The target is elongation factor 1-beta from Archaea, possibly a single domain of it.

Target sequence: MMKMARVKIVYKILPRDIEVDLNDIITKIKRNLGGEIEVGRFKFEPIAFGLQAILIELTAPEKDGITDEIENNIKRIESIGEVEMMYQSRM

Starting minibinder sequence: DSSDIDLAELLEAFIEFLSAAADKSSNVRGVVNILEIVLKHYKKKASSKEKKIADELLEFLEEQKDSDDPKEAIKKIKKKLKKAKKEAKKQ

Predicted starting complex, target first:
Amino acid sequence: MMKMARVKIVYKILPRDIEVDLNDIITKIKRNLGGEIEVGRFKFEPIAFGLQAILIELTAPEKDGITDEIENNIKRIESIGEVEMMYQSRM
Amino acid sequence: DSSDIDLAELLEAFIEFLSAAADKSSNVRGVVNILEIVLKHYKKKASSKEKKIADELLEFLEEQKDSDDPKEAIKKIKKKLKKAKKEAKKQ
Repeated sequence: MMKMARVKIVYKILPRDIEVDLNDIITKIKRNLGGEIEVGRFKFEPIAFGLQAILIELTAPEKDGITDEIENNIKRIESIGEVEMMYQSRM
Repeated sequence: DSSDIDLAELLEAFIEFLSAAADKSSNVRGVVNILEIVLKHYKKKASSKEKKIADELLEFLEEQKDSDDPKEAIKKIKKKLKKAKKEAKKQ
């Protein structure tokens, strides 16, 4: 049986508005991602002016297009303003 | 609520934020994204005069977002914020 390599990906996510409930974004991310993508640790990082970012760790199989798939699914969430990949590493 | 935030005070806070983030001048897009999110939030409850100032700032911020020279872009943004702050204080 061939073992598929996995990658750990960290995203920084800004809400569209200061009023957005960041926990709601987390819930929607968990719902929108496929079963082969695991949501790991996350935290809310204060930025300024009452705005916070989400730093979120995802684990996914290493295959072509996986990051595009993840970002497209995350960006569909209307309450998100920006999504930025911070870093990626093999597991 | 909007009655608690004076536009001139907000713009001064933006100037201070940019000054404190001098070490991060290589990421003007991220800084602009933050300022735009906050300014759009304020604009919802602003007076007609303040909305006009905010709209002009939003347009200017968008022009700087993809600058090839991050340090110069930050300098221009600070200058524009100072002018806007003066305009906001006029009767």

All structures and binding effects here are model predictions, so experiments might show something different.

Would a K44L+K65R candidate be preferred over the starting design? The binder's K44, on helix 2, forms a salt bridge with target D17, while K65, on helix 3, has no steady target contact. No, the starting design is predicted to bind better. L44 only grazes D17 and R65 makes no lasting contact, so the lost charge pair is the likely cost.

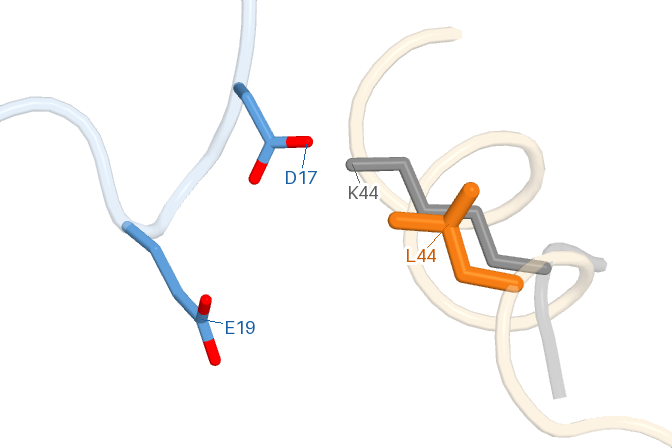
K44L beside target D17 and E19, with the old side chain gray, the new one orange and target residues blue. The close-ups each come from a single predicted structure, whose polar contacts are dashed; the description keeps to bonds found in a majority of the models.

Were the binder to carry A13G+Q91L, how would it fare? A13, on helix 1, rests against target F49, and the terminal Q91 has no steady partner. The prediction is better binding, and this candidate becomes the current lead. G13 hardly reaches F49, L91 stays off the target, and the binder's I34 loses its F49 contact. These contacts do not explain the gain.

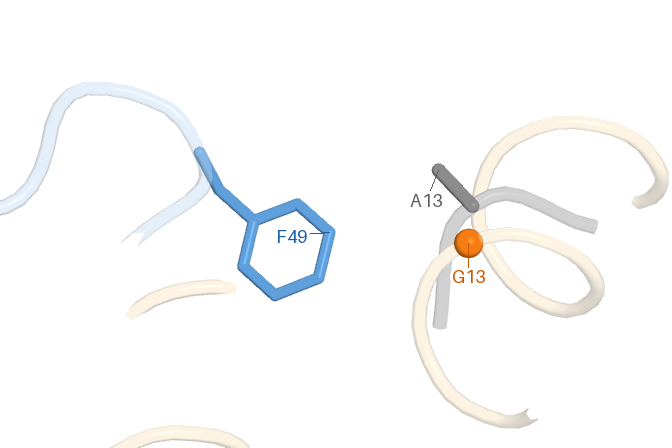
A13G beside target F49.

Say we introduce S25P+I34T, where the loop residue S25 has no steady contact and I34, on helix 2, lies against target I47 and L51. Gain, loss, or no real change? A large predicted loss. The candidate has no reliable placement on the target. Proline may distort the loop and threonine offers less hydrophobic surface, but this pair cannot separate those effects.

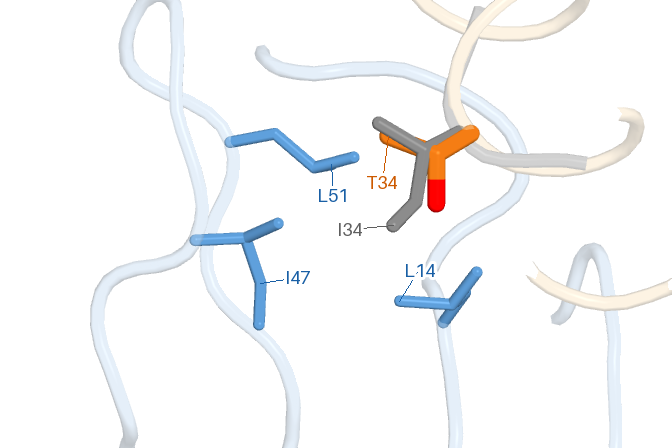
I34T near target L14, I47 and L51, with the variant laid onto the earlier design's pose.

Would G13E+F17Y+N33D+V38L improve on the current lead? G13 skims target F49, F17 on helix 1 meets A48 and F49, and on helix 2, N33 touches E82 and V38 touches I18 and F49. No, the lead is predicted to bind better. E13 and L38 contact F49, but Y17 only brushes target residues 47 to 49, and the binder's I37 loses target D17. D33 puts a negative charge beside E82, so repulsion may add to the looser packing.

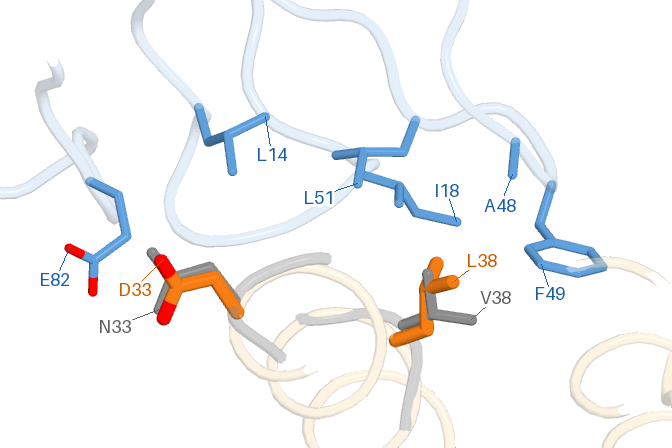
V38L and N33D among target L14, I18, F49, L51 and E82.

How would a binder with G13P+I37T fare? G13 is just within reach of target F49, while I37, on helix 2, sits against L14, D17 and L51. Far worse, by prediction. The binder adopts a different pose, with P13 on target I47 and T37 on I18. Proline could disrupt helix 1, and a small polar threonine may be a poor replacement for isoleucine between the target's leucines.

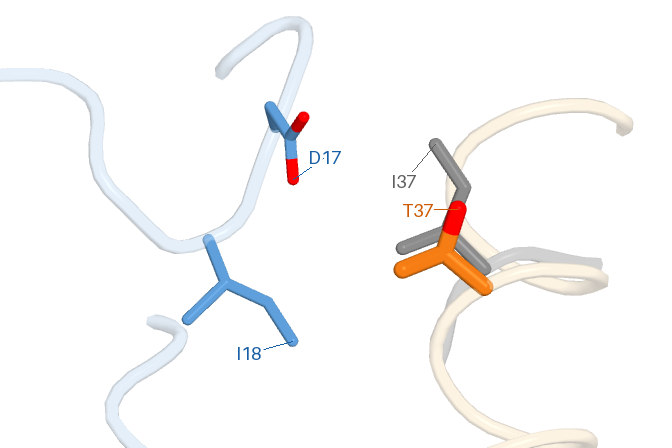
I37T near target D17 and I18, with the old binder laid onto the new pose.

Suppose we make I34M+V38A, replacing the residue on target I47 and L51 and the one on I18 and F49. Does binding rise, fall or hold? It is predicted to fall sharply, and no dependable pose emerges. Trading two branched side chains for a flexible one and a tiny one plausibly undoes the fit of helix 2.

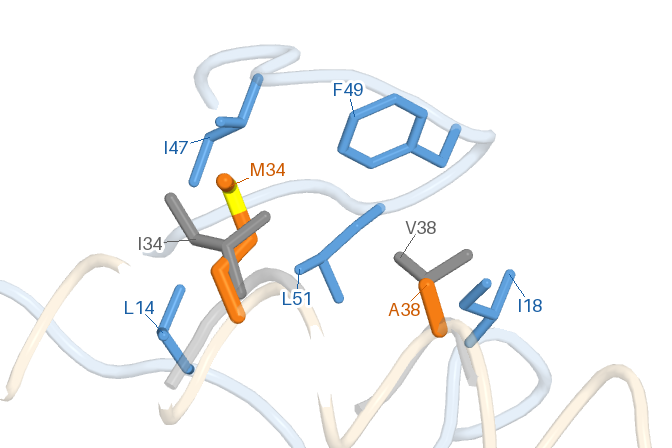
I34M and V38A near target I18, I47, F49 and L51.

Would S2V+N33V be preferred? S2, near the binder's N-terminus, has no steady contact, and N33 touches target E82. Yes, it is predicted to bind better, and it becomes the current lead, keeping A13G+Q91L. V2 settles on target F49, V33 reaches L14 as well as E82, and the binder's R29 gains a salt bridge with E82. Both valines cover hydrophobic surface, so either or both could be responsible.

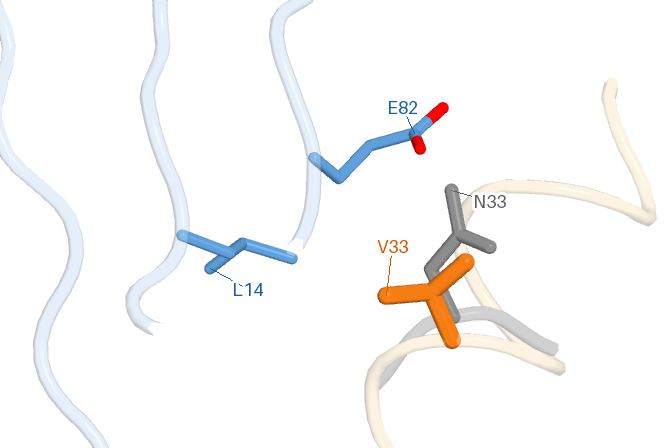
N33V beside target L14 and E82.

Were the binder to carry L10F+G13F+V33A+V38F, how would it compare? L10 and G13 graze target F49, V38 leans on it, and V33 touches L14 and E82. It is expected to bind far worse. F13 meets A48 and F49, and F38 spreads over those plus I18 and L51, but F10 has no steady contact and A33 loses L14. The binder's F14 and F17 also leave F49, and I34 leaves L51. The new rings seem to displace existing packing.

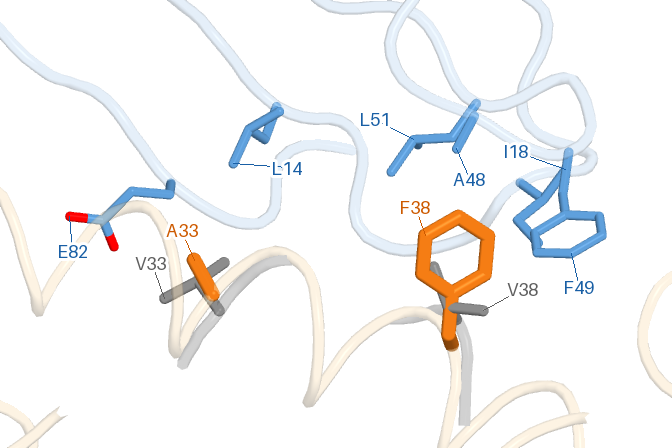
V38F and V33A among target L14, I18, A48, F49, L51 and E82.

Say we make R29Q+K44L on helix 2, where R29 pairs with target E82 and K44 now pairs with both D17 and E19. Gain, loss, or little change? A large computed loss. Q29 keeps a hydrogen bond to E82, but L44 has no steady contact. Removing positive charge from both ends of the helix probably weakens its hold on these acidic residues.

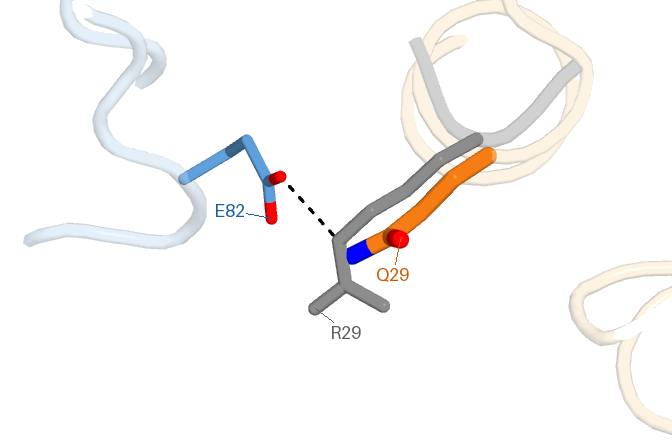
R29Q beside target E82.

Would V33M+I37W engage the target better? V33 contacts target L14 and E82, and I37 contacts L14, D17 and L51. No, the current lead is predicted to bind far better, and the candidate finds no convincing pose. These residues sit a helical turn apart and share L14, so enlarging both may overcrowd that spot.

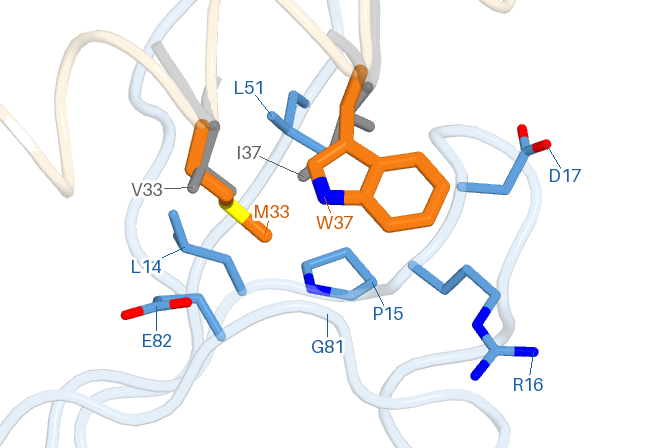
V33M and I37W near target L14, D17, L51 and E82.

How would F17Y+V33F fare, given that F17 rests on target A48 and F49, and V33 on L14 and E82? Much worse, in the model. F33 keeps those partners and adds G81, but the binder's I37 loses L14, and Y17 merely brushes I47. The ring at 33 may crowd its neighbor away from L14, while the tyrosine hydroxyl may suit the nonpolar patch poorly.

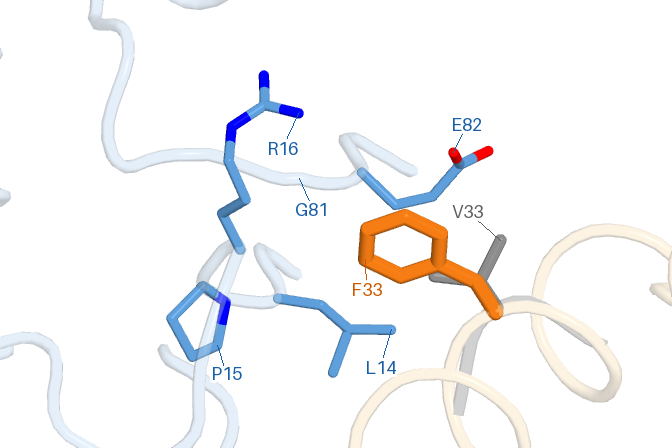
V33F beside target L14, G81 and E82.

Suppose we introduce F14V+V33L+I34L+I37V. The binder's F14 lies on target F49, while V33, I34 and I37 together cover L14, D17, I47, L51 and E82. Is that a gain, a loss, or neither? A large predicted loss, with no trustworthy pose. Every replacement is still hydrophobic, which suggests that shape matters too, though no single substitution can be blamed.

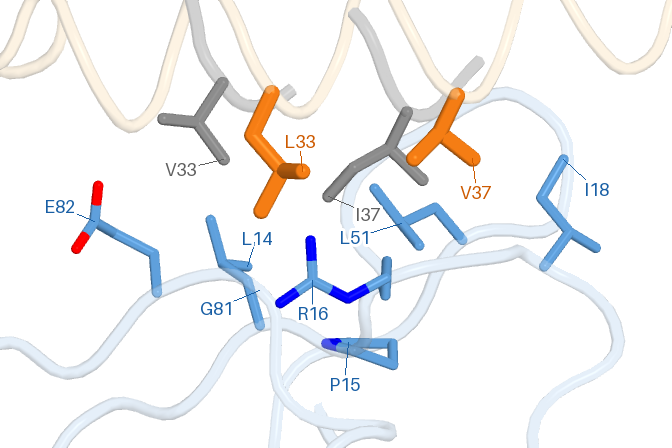
I37V and V33L near target L14, L51 and E82.

Would I34T+Q64Y be preferred? I34 touches target I47 and L51, and Q64, on helix 3, has no steady contact. No, neither design is predicted to bind better, and the lead stays. T34 keeps L51 but loses I47, and Y64 stays off the target. Threonine, branched like isoleucine, seems tolerable here. That casts suspicion on the proline in S25P+I34T, although that candidate came from an earlier lead.

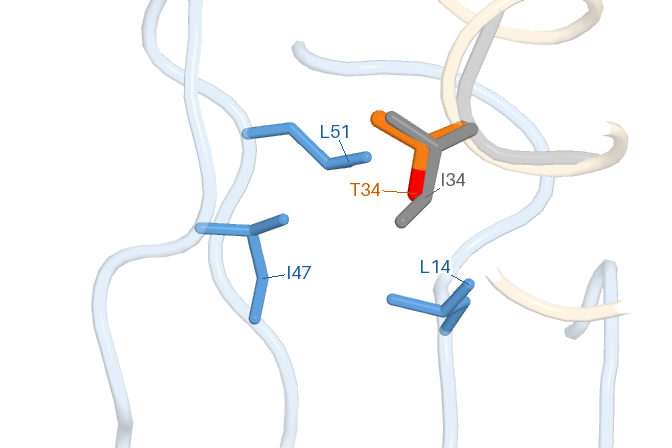
I34T beside target L14, I47 and L51.

Were the binder to carry I37V+V38R, how would it do? I37 meets target L14, D17 and L51, and V38 meets F49. It is expected to do far worse. V37 exchanges L14 for R16, while R38 lies on F49 and hydrogen-bonds to its backbone, and the binder's I34 regains F49. These additions apparently cannot offset losing the L14 contact, placing a charge on a hydrophobic patch, or both.

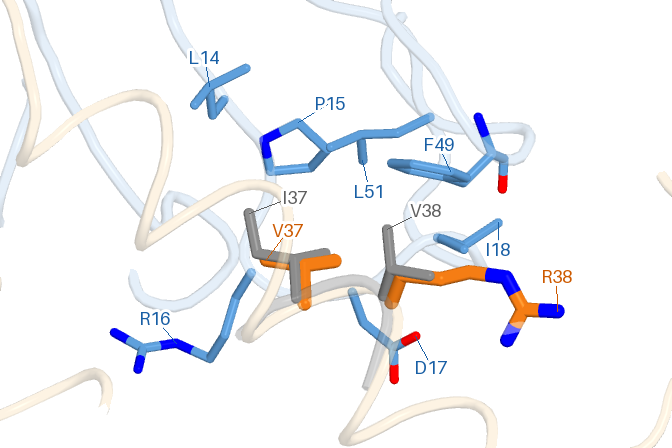
I37V and V38R among target L14, R16, D17, F49 and L51.

Say we make F17L+K44M, where F17 covers target A48 and F49, and K44 pairs with D17 and E19. Gain, loss, or no real change? A predicted loss. L17 scarcely touches A48 and M44 has no steady partner, although the binder's L10 now rests on F49. Both the missing ring and the missing salt bridges could contribute.

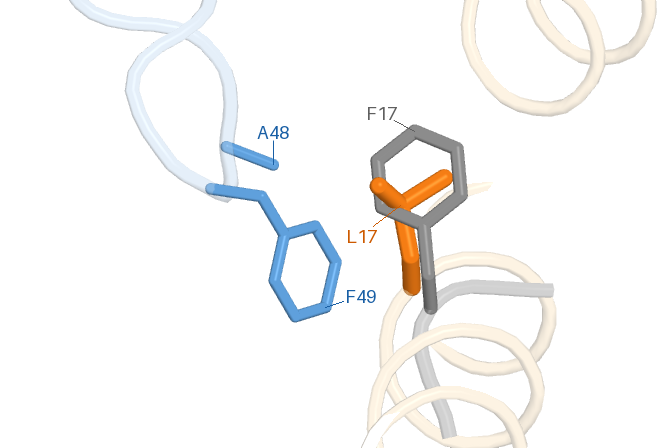
F17L beside target A48 and F49.

Would I34T+L35I outdo the current lead? I34 sits on target I47 and L51, while its neighbor L35 has no steady target contact. No, the two are predicted to be on par, so the lead is unchanged. T34 again holds only L51, and I35 stays out of the interface. The contact between position 34 and I47 appears dispensable in this lead.

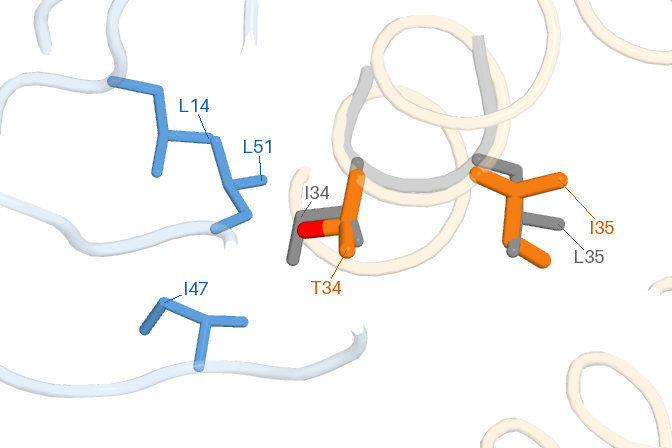
I34T and L35I, with target L14, I47 and L51.

How would V33Y+I34F fare, with V33 touching target L14 and E82, and I34 touching I47 and L51? Far worse, by prediction. Y33 adds a hydrogen bond to the G81 backbone, and F34 extends onto A48 and F49. The binder's L10 gains F49, but F17 leaves it for I47. Despite the new contacts, adjacent rings may be too bulky for helix 2 to sit properly.

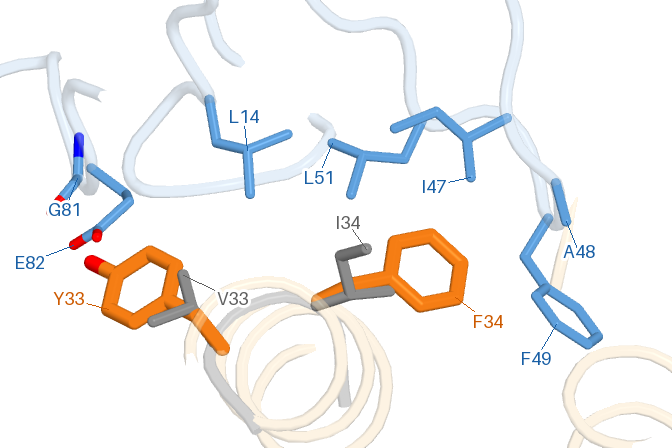
I34F and V33Y among target L14, I47, F49, L51, G81 and E82.

Suppose we introduce L10A+G13D+F17Y+R29M. L10 and G13 skim target F49, F17 covers A48 and F49, and R29 pairs with E82. Does binding improve, weaken or hold? It is predicted to weaken. A10 and M29 have no steady contact, while D13 and the binder's I34 meet F49. Y17 keeps both partners, so tyrosine does not always dislodge this position. The lost salt bridge and an acid beside F49 are plausible costs.

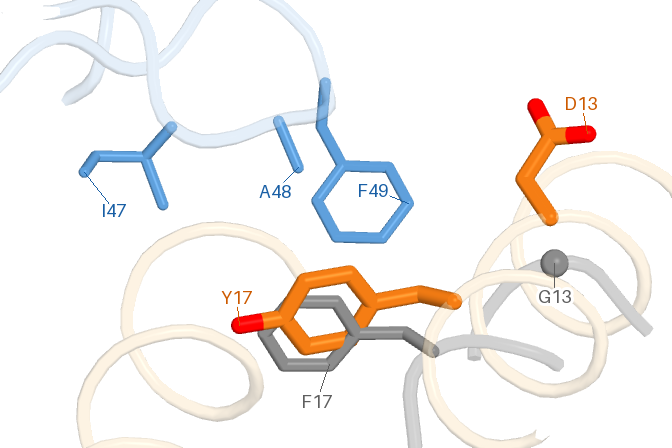
F17Y and G13D beside target I47, A48 and F49.

Would G30T+E36M+I77V+E87L be preferred? G30 and E36 lie on helix 2, I77 and E87 on helix 4, and none has a steady target contact. Yes, it is predicted to bind better, and it becomes the current lead. T30 hydrogen-bonds to target E84, while the other three stay off the target. The binder's N27 also reaches E84, F17 adds I47, and I34 adds L14. The threonine hydroxyl is the most direct explanation, but G30T is never tested alone.

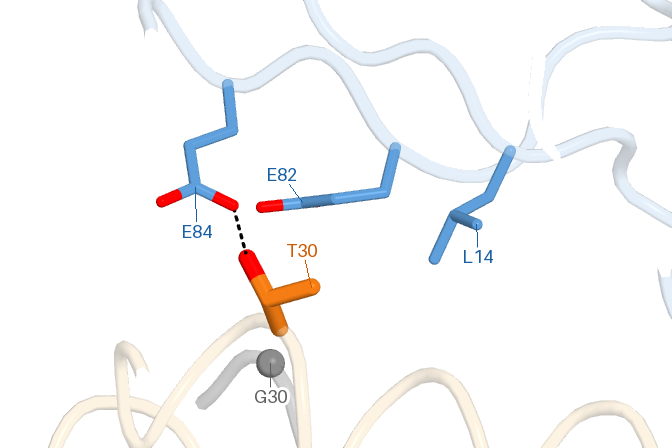
G30T beside target L14, E82 and E84.

That candidate is the best overall, carrying S2V+A13G+G30T+N33V+E36M+I77V+E87L+Q91L. It has a confidently modelled interface and is predicted to bind far better than the starting design.

Final sequence: DVSDIDLAELLEGFIEFLSAAADKSSNVRTVVVILMIVLKHYKKKASSKEKKIADELLEFLEEQKDSDDPKEAIKKVKKKLKKAKKLAKKL

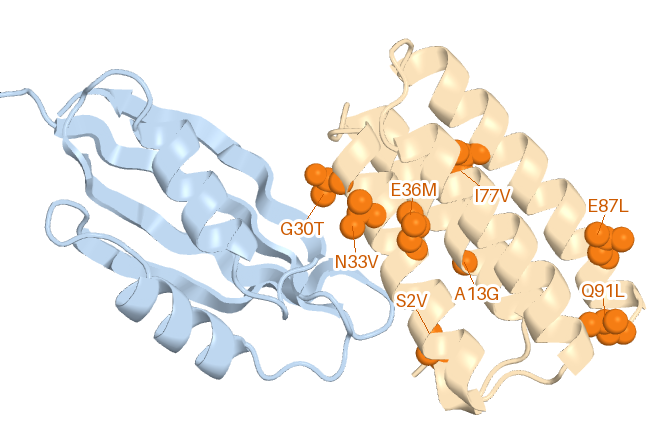
The whole final complex, with the target pale blue, the binder pale orange and side chains that differ from the start as orange spheres.

For this target, the predictions favor a closely fitted hydrophobic center flanked by partners for its acidic residues. Binder helix 2 carries much of the interface, with compact, branched side chains: I34 and I37 on target L14 and L51, V38 on F49, and V33 against E82. Position 34 tolerates threonine, whereas every candidate that alters 37 or 38 loses ground. From helix 1, the binder's F14 and F17 cover target F49, joined by V2 near the N-terminus, and glycine at 13 is present in every improved design.

Around that center, the predictions favor positive charge at binder R29 for target E82 and at K44 for D17 and E19, a hydrogen-bond donor at T30 for E84, and H41 resting on I18 and E19. They disfavor removing those charges, placing an acid beside E82 or a charge against F49, introducing proline at 13 or 25, and forcing large rings into 33, 34, 37 or 38. Because the substitutions come in groups, these preferences are inferences, but extra contacts repeatedly fail to improve predicted binding when the existing packing is disturbed.